# A nanobody against an L7ae-like ribosomal protein

The surface this nanobody covers is made of helices and neighboring loops, where basic side chains lie near a small nonpolar patch and exposed backbone groups. It belongs to the 50S ribosomal protein L7ae-like protein from Eubacteriaceae, and the sequence shown may be one domain of that protein. All structures and binding effects described here are computed, and none was measured.

Target: MLKSFDANTIVVGTRQTVKMIKKDKVSRVYIAKDCDEPIQQRIANLCEEHGIEIEQVDTMEELGEAAGIERKTAAVAKLK

Starting nanobody: QVQLVESGGGVVQAGGSLRLSCAASGSNFSIDRMAWYRQAPGNVRRLVAAIEVGDGDTNYEDSVRGRFTISRDNAENTVSLQMNSLKPEDTAIYYCNVIYDDKGDPVELSSWGQGTQVTVSS

Backbone model:
């Protein structure tokens, strides 16, 4: 069971996750197992390139709920 | 929904060149990344090249680096793959893929083209 995040410590969504990875502001990424494979591959490749630990979560719905939003999301980034 | 139309495939002799093109169309979307994948017979579909819309950063499969160039035209939502020094092992169906956000219901999505055949003969 994924615990809820502290909203002040994360960004939500693949666009914001990619942006913060490139700014070297991310300590960990969470990716949903049920998002489209190209999205998973994009995030995984960036995490590997930047030396960032990635954790998989079962569903986009679970990840969205943990992030405190009313929508599903493919990715959440934990900020440094 | 983003619809993708690929063109430019065909048959070419080893050492030759081809240029693939993919045009994205639809309403109320914002593209984040455009890419080309390929699938050879009996194999899984694999990433060939990708370009990030935000900063133009590119990524290539090792086997095509220096031979293939991905580029995009932001004004037309078109991505191209210039393929030079083609080898028989480049023979595959090439697929366009985009990652985008649907502005009407901001959900992270991807779409695939129908694929275009590239055949490189000896």
């Amino acid at each position: 069971m994924l615990k809820s995040f502290d909203a002040n410590t994360i960004v939500v969504g693949t666009r914001q996750t990619v942006k913060m990875i490139k700014k070297d502001k991310v300590s960990r990424v969470y990716i949903a197992k049920d998002c489209d494979e190209p999205i998973q591959q994009r995030i995984a490749n960036l995490c590997e390139e930047h030396g960032i630990e990635i954790e998989q979560v079962d569903t986009m719905e679970e990840l969205g709920e943990a992030a405190g939003i009313e929508r599903k999301t493919a990715a959440v980034a934990k900020l440094k | 929904q983003v619809q993708l139309v690929e063109s430019g495939g065909g048959v070419v002799q080893a050492g030759g060149s081809l240029r693939l093109s993919c045009a994205a169309s639809g309403s109320n979307f914002s593209i984040d990344r455009m890419a080309w994948y390929r699938q050879a017979p009996g194999n899984v579909r694999r990433l060939v090249a990708a370009i990030e819309v935000g900063d133009g950063d590119t990524n290539y499969e090792d086997s095509v680096r220096g031979r293939f160039t991905i580029s995009r035209d932001n004004a037309e939502n078109t991505v191209s793959l210039q393929m030079n020094s083609l080898k028989p092992e480049d023979t595959a169906i090439y697929y366009c893929n985009v990652i985008y956000d649907d502005k009407g219901d901001p959900v992270e999505l991807s779409s695939w083209g129908q694929g275009t055949q590239v055949t490189v003969s000896s």

Numbering is sequential along each chain and follows no antibody scheme. Every mutation is in the nanobody, and each trial is compared with the parent sequence, the best design up to that point.

## Trial 1: p.Asp55Ile/p.Ile99Val

The p.Asp55Ile/p.Ile99Val variant is predicted to bind far worse and cannot be placed reliably on the target. In the parent sequence, Asp55 of CDR2 forms a salt bridge with target Lys22, while Ile99 of CDR3 rests on target Pro38, Ile39 and Arg42. Losing the charge or shortening the nonpolar side chain could be responsible.

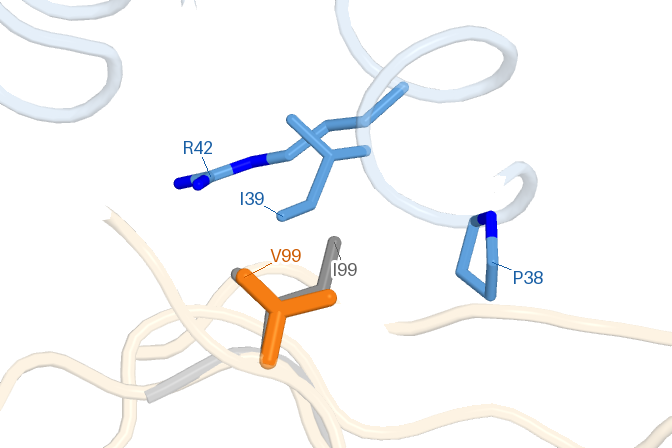
Close-up of p.Ile99Val with target Pro38, Ile39 and Arg42, showing the old side chain in gray, the new one in orange and target residues in blue. These views use one predicted model apiece and draw its polar contacts as dashes; the discussion ignores those that don't recur across predictions.

## Trial 2: p.Asp57Pro/p.Ser110Asn

With p.Asp57Pro/p.Ser110Asn, predicted binding is much weaker. Proline at CDR2 position 57 touches target Leu46 and Glu49, and the salt bridges from both Asp57 and Asp55 to target Lys22 disappear. In CDR3, Asn110 still hydrogen-bonds to target Asp36 but lacks the additional backbone hydrogen bond that serine makes.

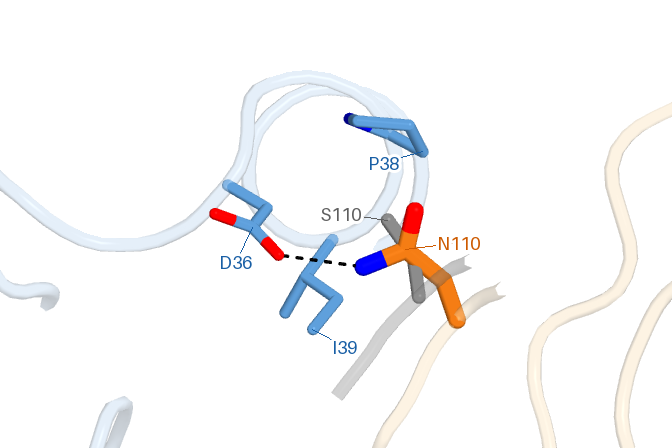
Close-up of p.Ser110Asn with target Asp36, Pro38 and Ile39.

## Trial 3: p.Arg33His/p.Asn97Gly

The pair p.Arg33His/p.Asn97Gly is predicted to bind much worse, with no dependable model of the complex. Arg33 of CDR1 normally lies against target Arg42, and Asn97 of CDR3 against target Pro38. Glycine has no side chain to offer that proline, although histidine may share the blame.

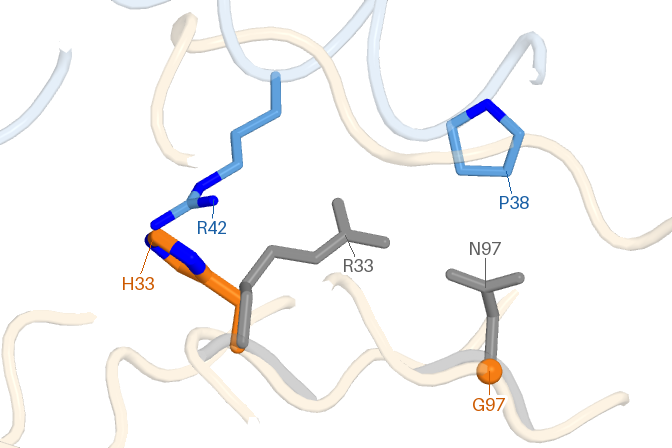
The p.Arg33His/p.Asn97Gly variant laid onto the parent pose, with target Pro38 and Arg42.

## Trial 4: p.Ile31Leu/p.Gly54Asp

The p.Ile31Leu/p.Gly54Asp variant is predicted to bind better and becomes the parent sequence. Neither original residue has a steady target contact. Now Leu31 of CDR1 hydrogen-bonds through its backbone to target Arg15, and Asp54 of CDR2 forms a salt bridge with the same arginine. Nanobody Asp32 also gains a salt bridge to target Arg42.

Arginine can donate several hydrogen bonds at once, so surrounding it with acceptors plausibly helps. The gain comes even though nanobody Glu108 loses its bonds to the backbone of target Thr14 and Ala74.

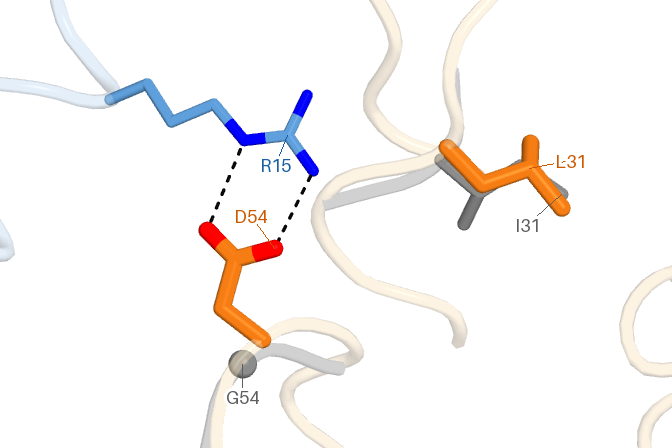
Close-up of p.Ile31Leu/p.Gly54Asp with target Arg15.

## Trial 5: p.Glu52Gln/p.Ser110Trp

Predicted binding is far weaker for p.Glu52Gln/p.Ser110Trp, and its pose is uncertain. Glutamine lacks the charge with which Glu52 of CDR2 pairs with target Arg42. Tryptophan may also be too bulky for serine's place beside target Asp36 and Pro38.

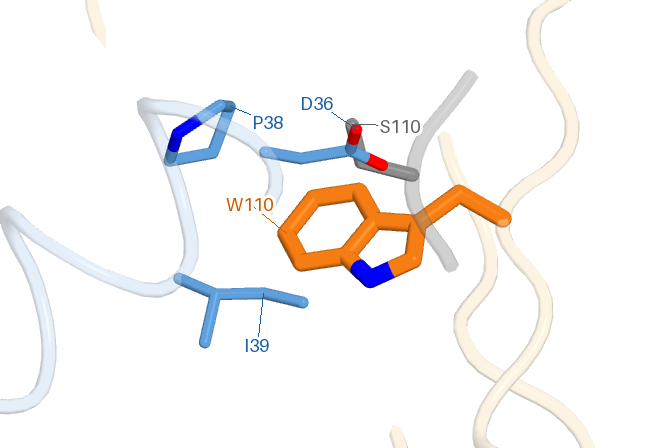
Close-up of p.Ser110Trp with target Asp36, Pro38 and Ile39.

## Trial 6: p.Asp54Lys/p.Ser110Arg

The combination p.Asp54Lys/p.Ser110Arg is predicted to bind far worse and yields no trustworthy pose. Lysine puts a positive charge where Asp54 pairs with target Arg15, which probably causes repulsion. Arg110 could in principle pair with target Asp36, but it is much longer than serine and may not fit.

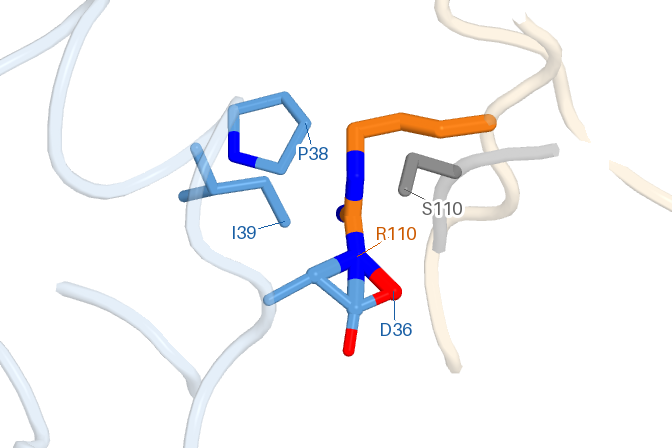
Close-up of p.Ser110Arg with target Asp36, Pro38 and Ile39.

## Trial 7: p.Pro106Gly/p.Glu108Asp

With p.Pro106Gly/p.Glu108Asp, both in CDR3, predicted binding is stronger, and the pair is carried forward. Glu108 in the parent sequence lies against target Thr14 and Arg15 and forms a salt bridge with Arg42. The shorter Asp108 instead hydrogen-bonds to the backbone of target Thr14 and Ala74, with further bonds to Thr14 and Thr73.

Target Arg71 loses both its contact with Pro106 and its salt bridge to nanobody Asp105. Glycine's flexibility may help the aspartate settle, but the two contributions cannot be separated.

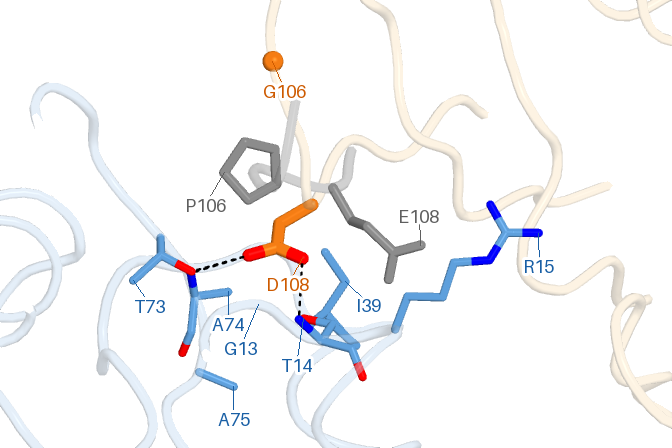
Close-up of p.Pro106Gly/p.Glu108Asp with target Gly13, Thr14, Arg15, Ile39, Thr73, Ala74 and Ala75.

## Trial 8: p.Asp101Arg/p.Leu109Lys

The CDR3 pair p.Asp101Arg/p.Leu109Lys is predicted to bind better and joins the parent sequence. Asp101 has a salt bridge to target Arg15, whereas Arg101 makes no steady contact. Lys109 only grazes target Ile39, as leucine does, and also brushes Asp36.

Nanobody Ser110 gains a backbone hydrogen bond to target Asp36 and contact with Pro38, while Asp108 loses its bonds to target Thr73 and Ala74. These contacts do not clearly explain the improvement.

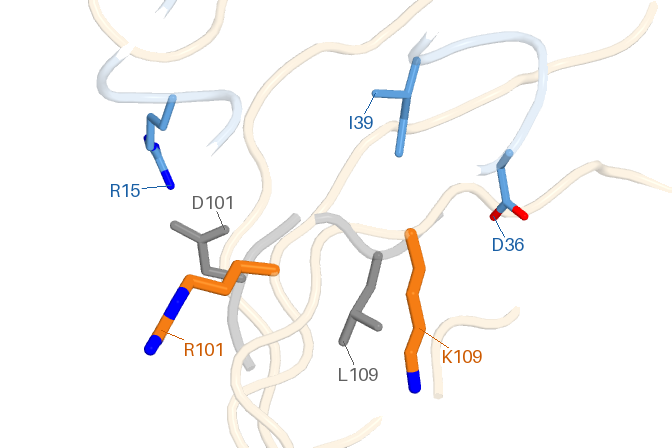
Close-up of p.Asp101Arg/p.Leu109Lys with target Arg15, Asp36 and Ile39.

## Trial 9: p.Asp32Glu/p.Asp57Ala

Predicted binding is about the same with p.Asp32Glu/p.Asp57Ala, so the parent sequence stays. In CDR1, Glu32 keeps the salt bridge to target Arg42 and gives up the one to Arg15, while adding a hydrogen bond to Thr14. Ala57 loses the salt bridge to target Lys22. That bridge seems dispensable here, perhaps because nanobody Asp55 also serves the lysine.

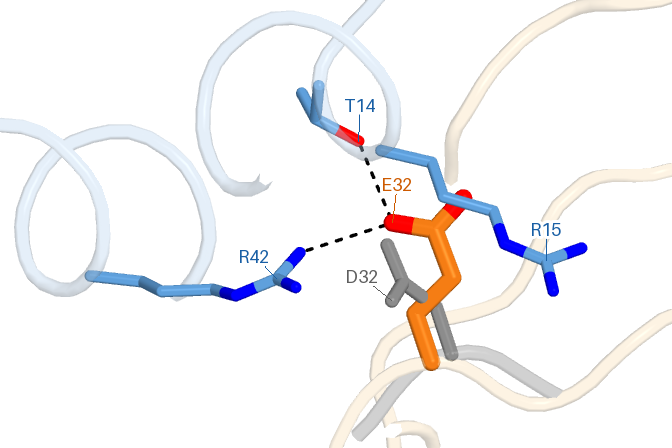
Close-up of p.Asp32Glu with target Thr14, Arg15 and Arg42.

## Trial 10: p.Arg33Lys/p.Ile99Leu

The conservative pair p.Arg33Lys/p.Ile99Leu is predicted to bind worse. Lys33 stays against the like-charged target Arg42, and Leu99 touches the same target residues as isoleucine. However, Tyr37 of the nanobody framework loses its hydrogen bond to target Gln41. A subtle change in fit is possible, though the contacts do not single out either mutation.

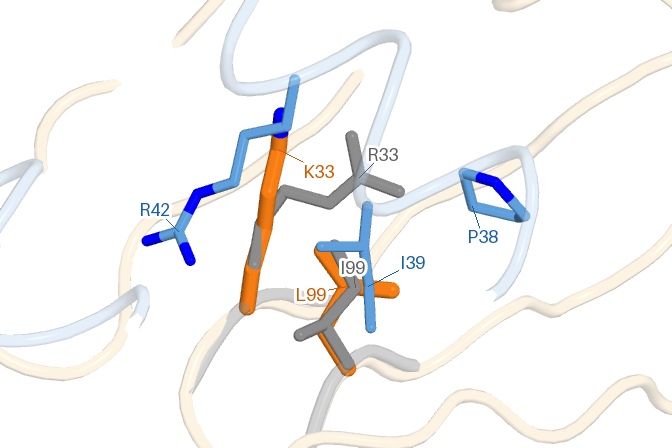
Close-up of p.Arg33Lys/p.Ile99Leu with target Pro38, Ile39 and Arg42.

## Trial 11: p.Glu52Met/p.Asp105Tyr

For p.Glu52Met/p.Asp105Tyr, predicted binding is much weaker. Met52 lies against target Arg42 but cannot replace the salt bridge. The bridges from nanobody Asp32 to target Arg15 and from nanobody Asp55 to target Lys22 also vanish. CDR3 position 105 has only marginal contact with target Arg71 before and after, making position 52 the likelier cause.

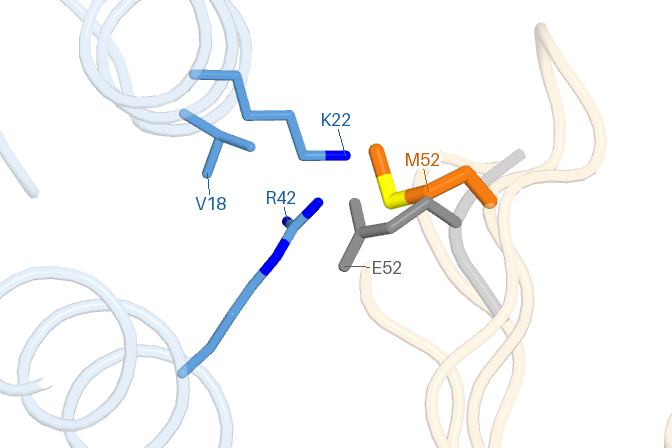
Close-up of p.Glu52Met with target Val18, Lys22 and Arg42.

## Trial 12: p.Asp108Gly/p.Ser110Asn

The p.Asp108Gly/p.Ser110Asn variant is predicted to bind far worse. Glycine abandons the hydrogen bonds to target Thr14, and Asn110 trades serine's backbone bond to target Asp36 for a side-chain bond. CDR1 also loses hydrogen bonds to target Arg15 and its salt bridge to Arg42, suggesting that the disturbance spreads beyond CDR3.

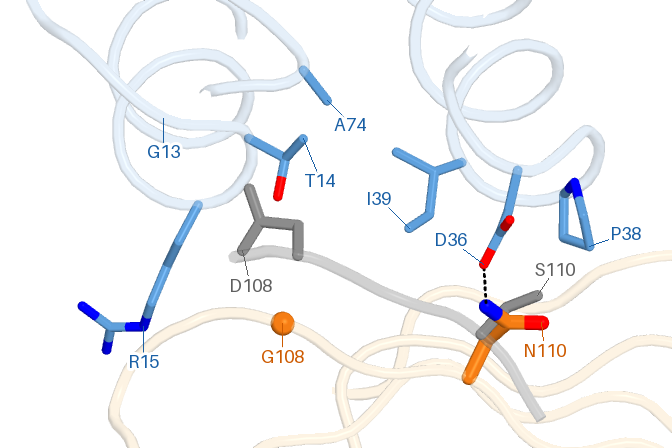
Close-up of p.Asp108Gly/p.Ser110Asn with target Gly13, Thr14, Arg15, Asp36, Pro38, Ile39 and Ala74.

## Trial 13: p.Asp32Met/p.Asp108Tyr

With p.Asp32Met/p.Asp108Tyr, predicted binding is far weaker and no reliable pose emerges. Methionine cannot reproduce the salt bridges from Asp32 to target Arg15 and Arg42. Tyrosine puts a large ring where a compact carboxylate meets target Thr14. Either change could be enough.

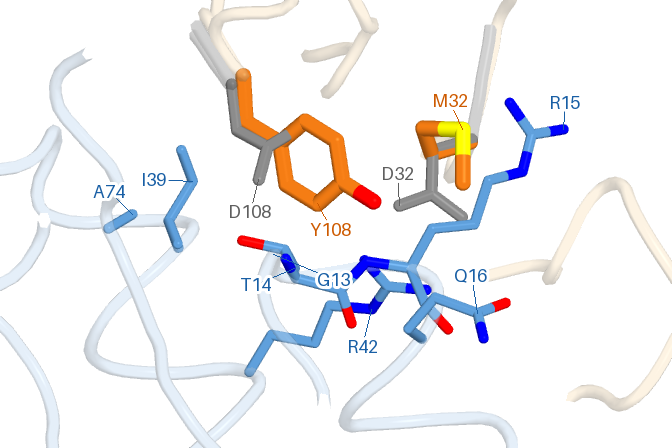
The p.Asp32Met/p.Asp108Tyr variant laid onto the parent pose, with target Gly13, Thr14, Arg15, Gln16, Ile39, Arg42 and Ala74.

## Trial 14: p.Gly106Ser/p.Asp108Asn

The pair p.Gly106Ser/p.Asp108Asn is predicted to bind much worse. Ser106, like glycine, only skims target Arg71. Asn108 keeps a hydrogen bond to target Thr14 but loses the one to its backbone. Nanobody Leu31 and Asp54 lose their bonds to target Arg15, which the like-charged Arg101 now approaches. Because asparagine matches aspartate in size, the result suggests that charge matters at 108, although Ser106 may contribute.

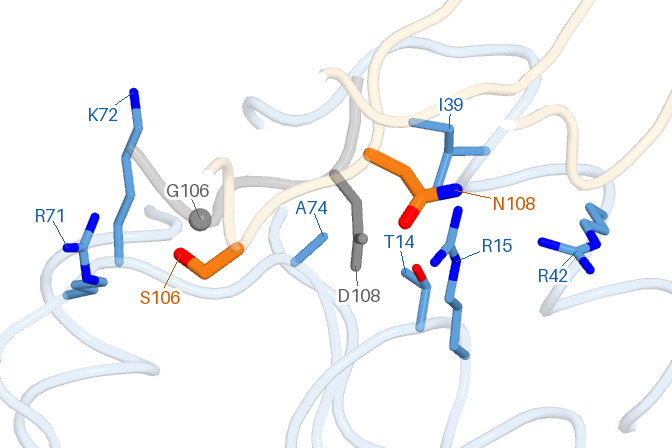
Close-up of p.Gly106Ser/p.Asp108Asn with target Thr14, Arg15, Ile39, Arg42, Arg71, Lys72 and Ala74.

## Trial 15: p.Glu52Asp/p.Ser110Glu

Predicted binding is far weaker for p.Glu52Asp/p.Ser110Glu, whose placement is uncertain. Asp52 retains the charge but may be too short to reach target Arg42. Glu110 brings both bulk and a negative charge to serine's place beside target Asp36.

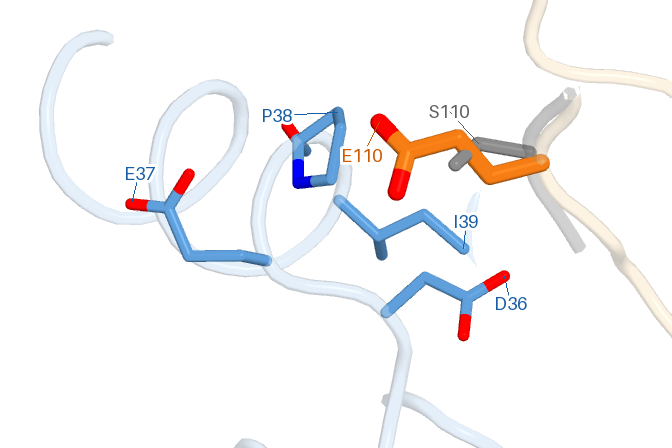
The p.Ser110Glu mutation, with the variant laid onto the parent pose, beside target Asp36, Glu37, Pro38 and Ile39.

## Trial 16: p.Asp32Glu/p.Arg33Gln

The p.Asp32Glu/p.Arg33Gln variant is predicted to bind about as well as the parent sequence and is not adopted. Glu32 again swaps the salt bridge to target Arg15 for a hydrogen bond to Thr14, while keeping the bridge to Arg42. Gln33 still lies against Arg42, without the like charge. Position 33 therefore seems not to require a positive residue.

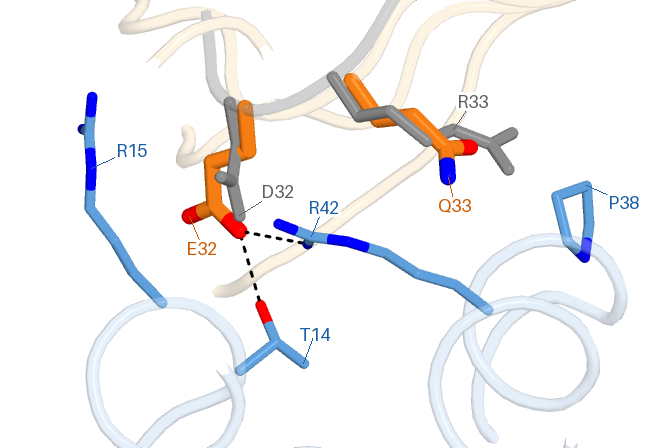
Close-up of p.Asp32Glu/p.Arg33Gln with target Thr14, Arg15, Pro38 and Arg42.

## What the predictions favor

The best design comes from trial 8 and carries p.Ile31Leu/p.Gly54Asp/p.Asp101Arg/p.Pro106Gly/p.Glu108Asp/p.Leu109Lys. It is predicted to bind far better than the starting nanobody, and its interface is modelled with confidence.

Final nanobody: QVQLVESGGGVVQAGGSLRLSCAASGSNFSLDRMAWYRQAPGNVRRLVAAIEVDDGDTNYEDSVRGRFTISRDNAENTVSLQMNSLKPEDTAIYYCNVIYRDKGDGVDKSSWGQGTQVTVSS

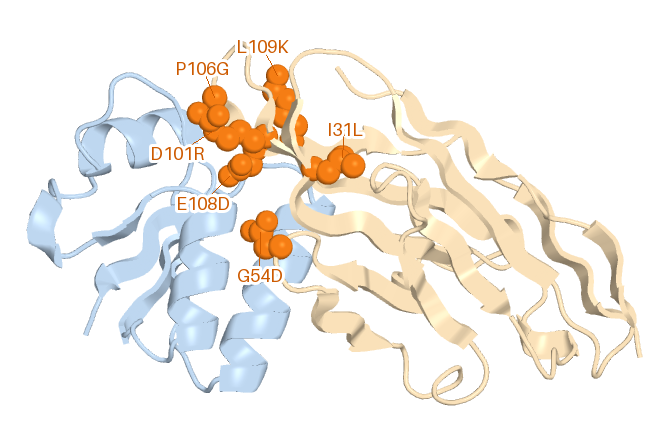
The final complex, with the target in pale blue, the nanobody in pale orange and side chains that differ from the start as orange spheres.

Every trial changes two residues, so preferences at single positions remain inferences. The predictions favor acidic side chains facing the target's basic ones: aspartate or glutamate at nanobody position 32 and glutamate at 52 for Arg42, Asp54 for Arg15, and Asp55 for Lys22. Nanobody Ser30 and the backbone of Leu31 add hydrogen bonds to Arg15. Charge alone is an incomplete guide, since the acids at 57 and 101 can be lost without a net predicted penalty.

In CDR3, the predictions favor Asp108 against target Thr14 and a small serine at 110 against target Asp36. Ile99 covers target Pro38 and Ile39, with Asn97 and framework Trp112 also resting on the proline. The changes to avoid are removing the acid at 32, 55 or 108, replacing Glu52 or Ile99 even conservatively, placing a positive charge at 54, and enlarging the side chain at 110.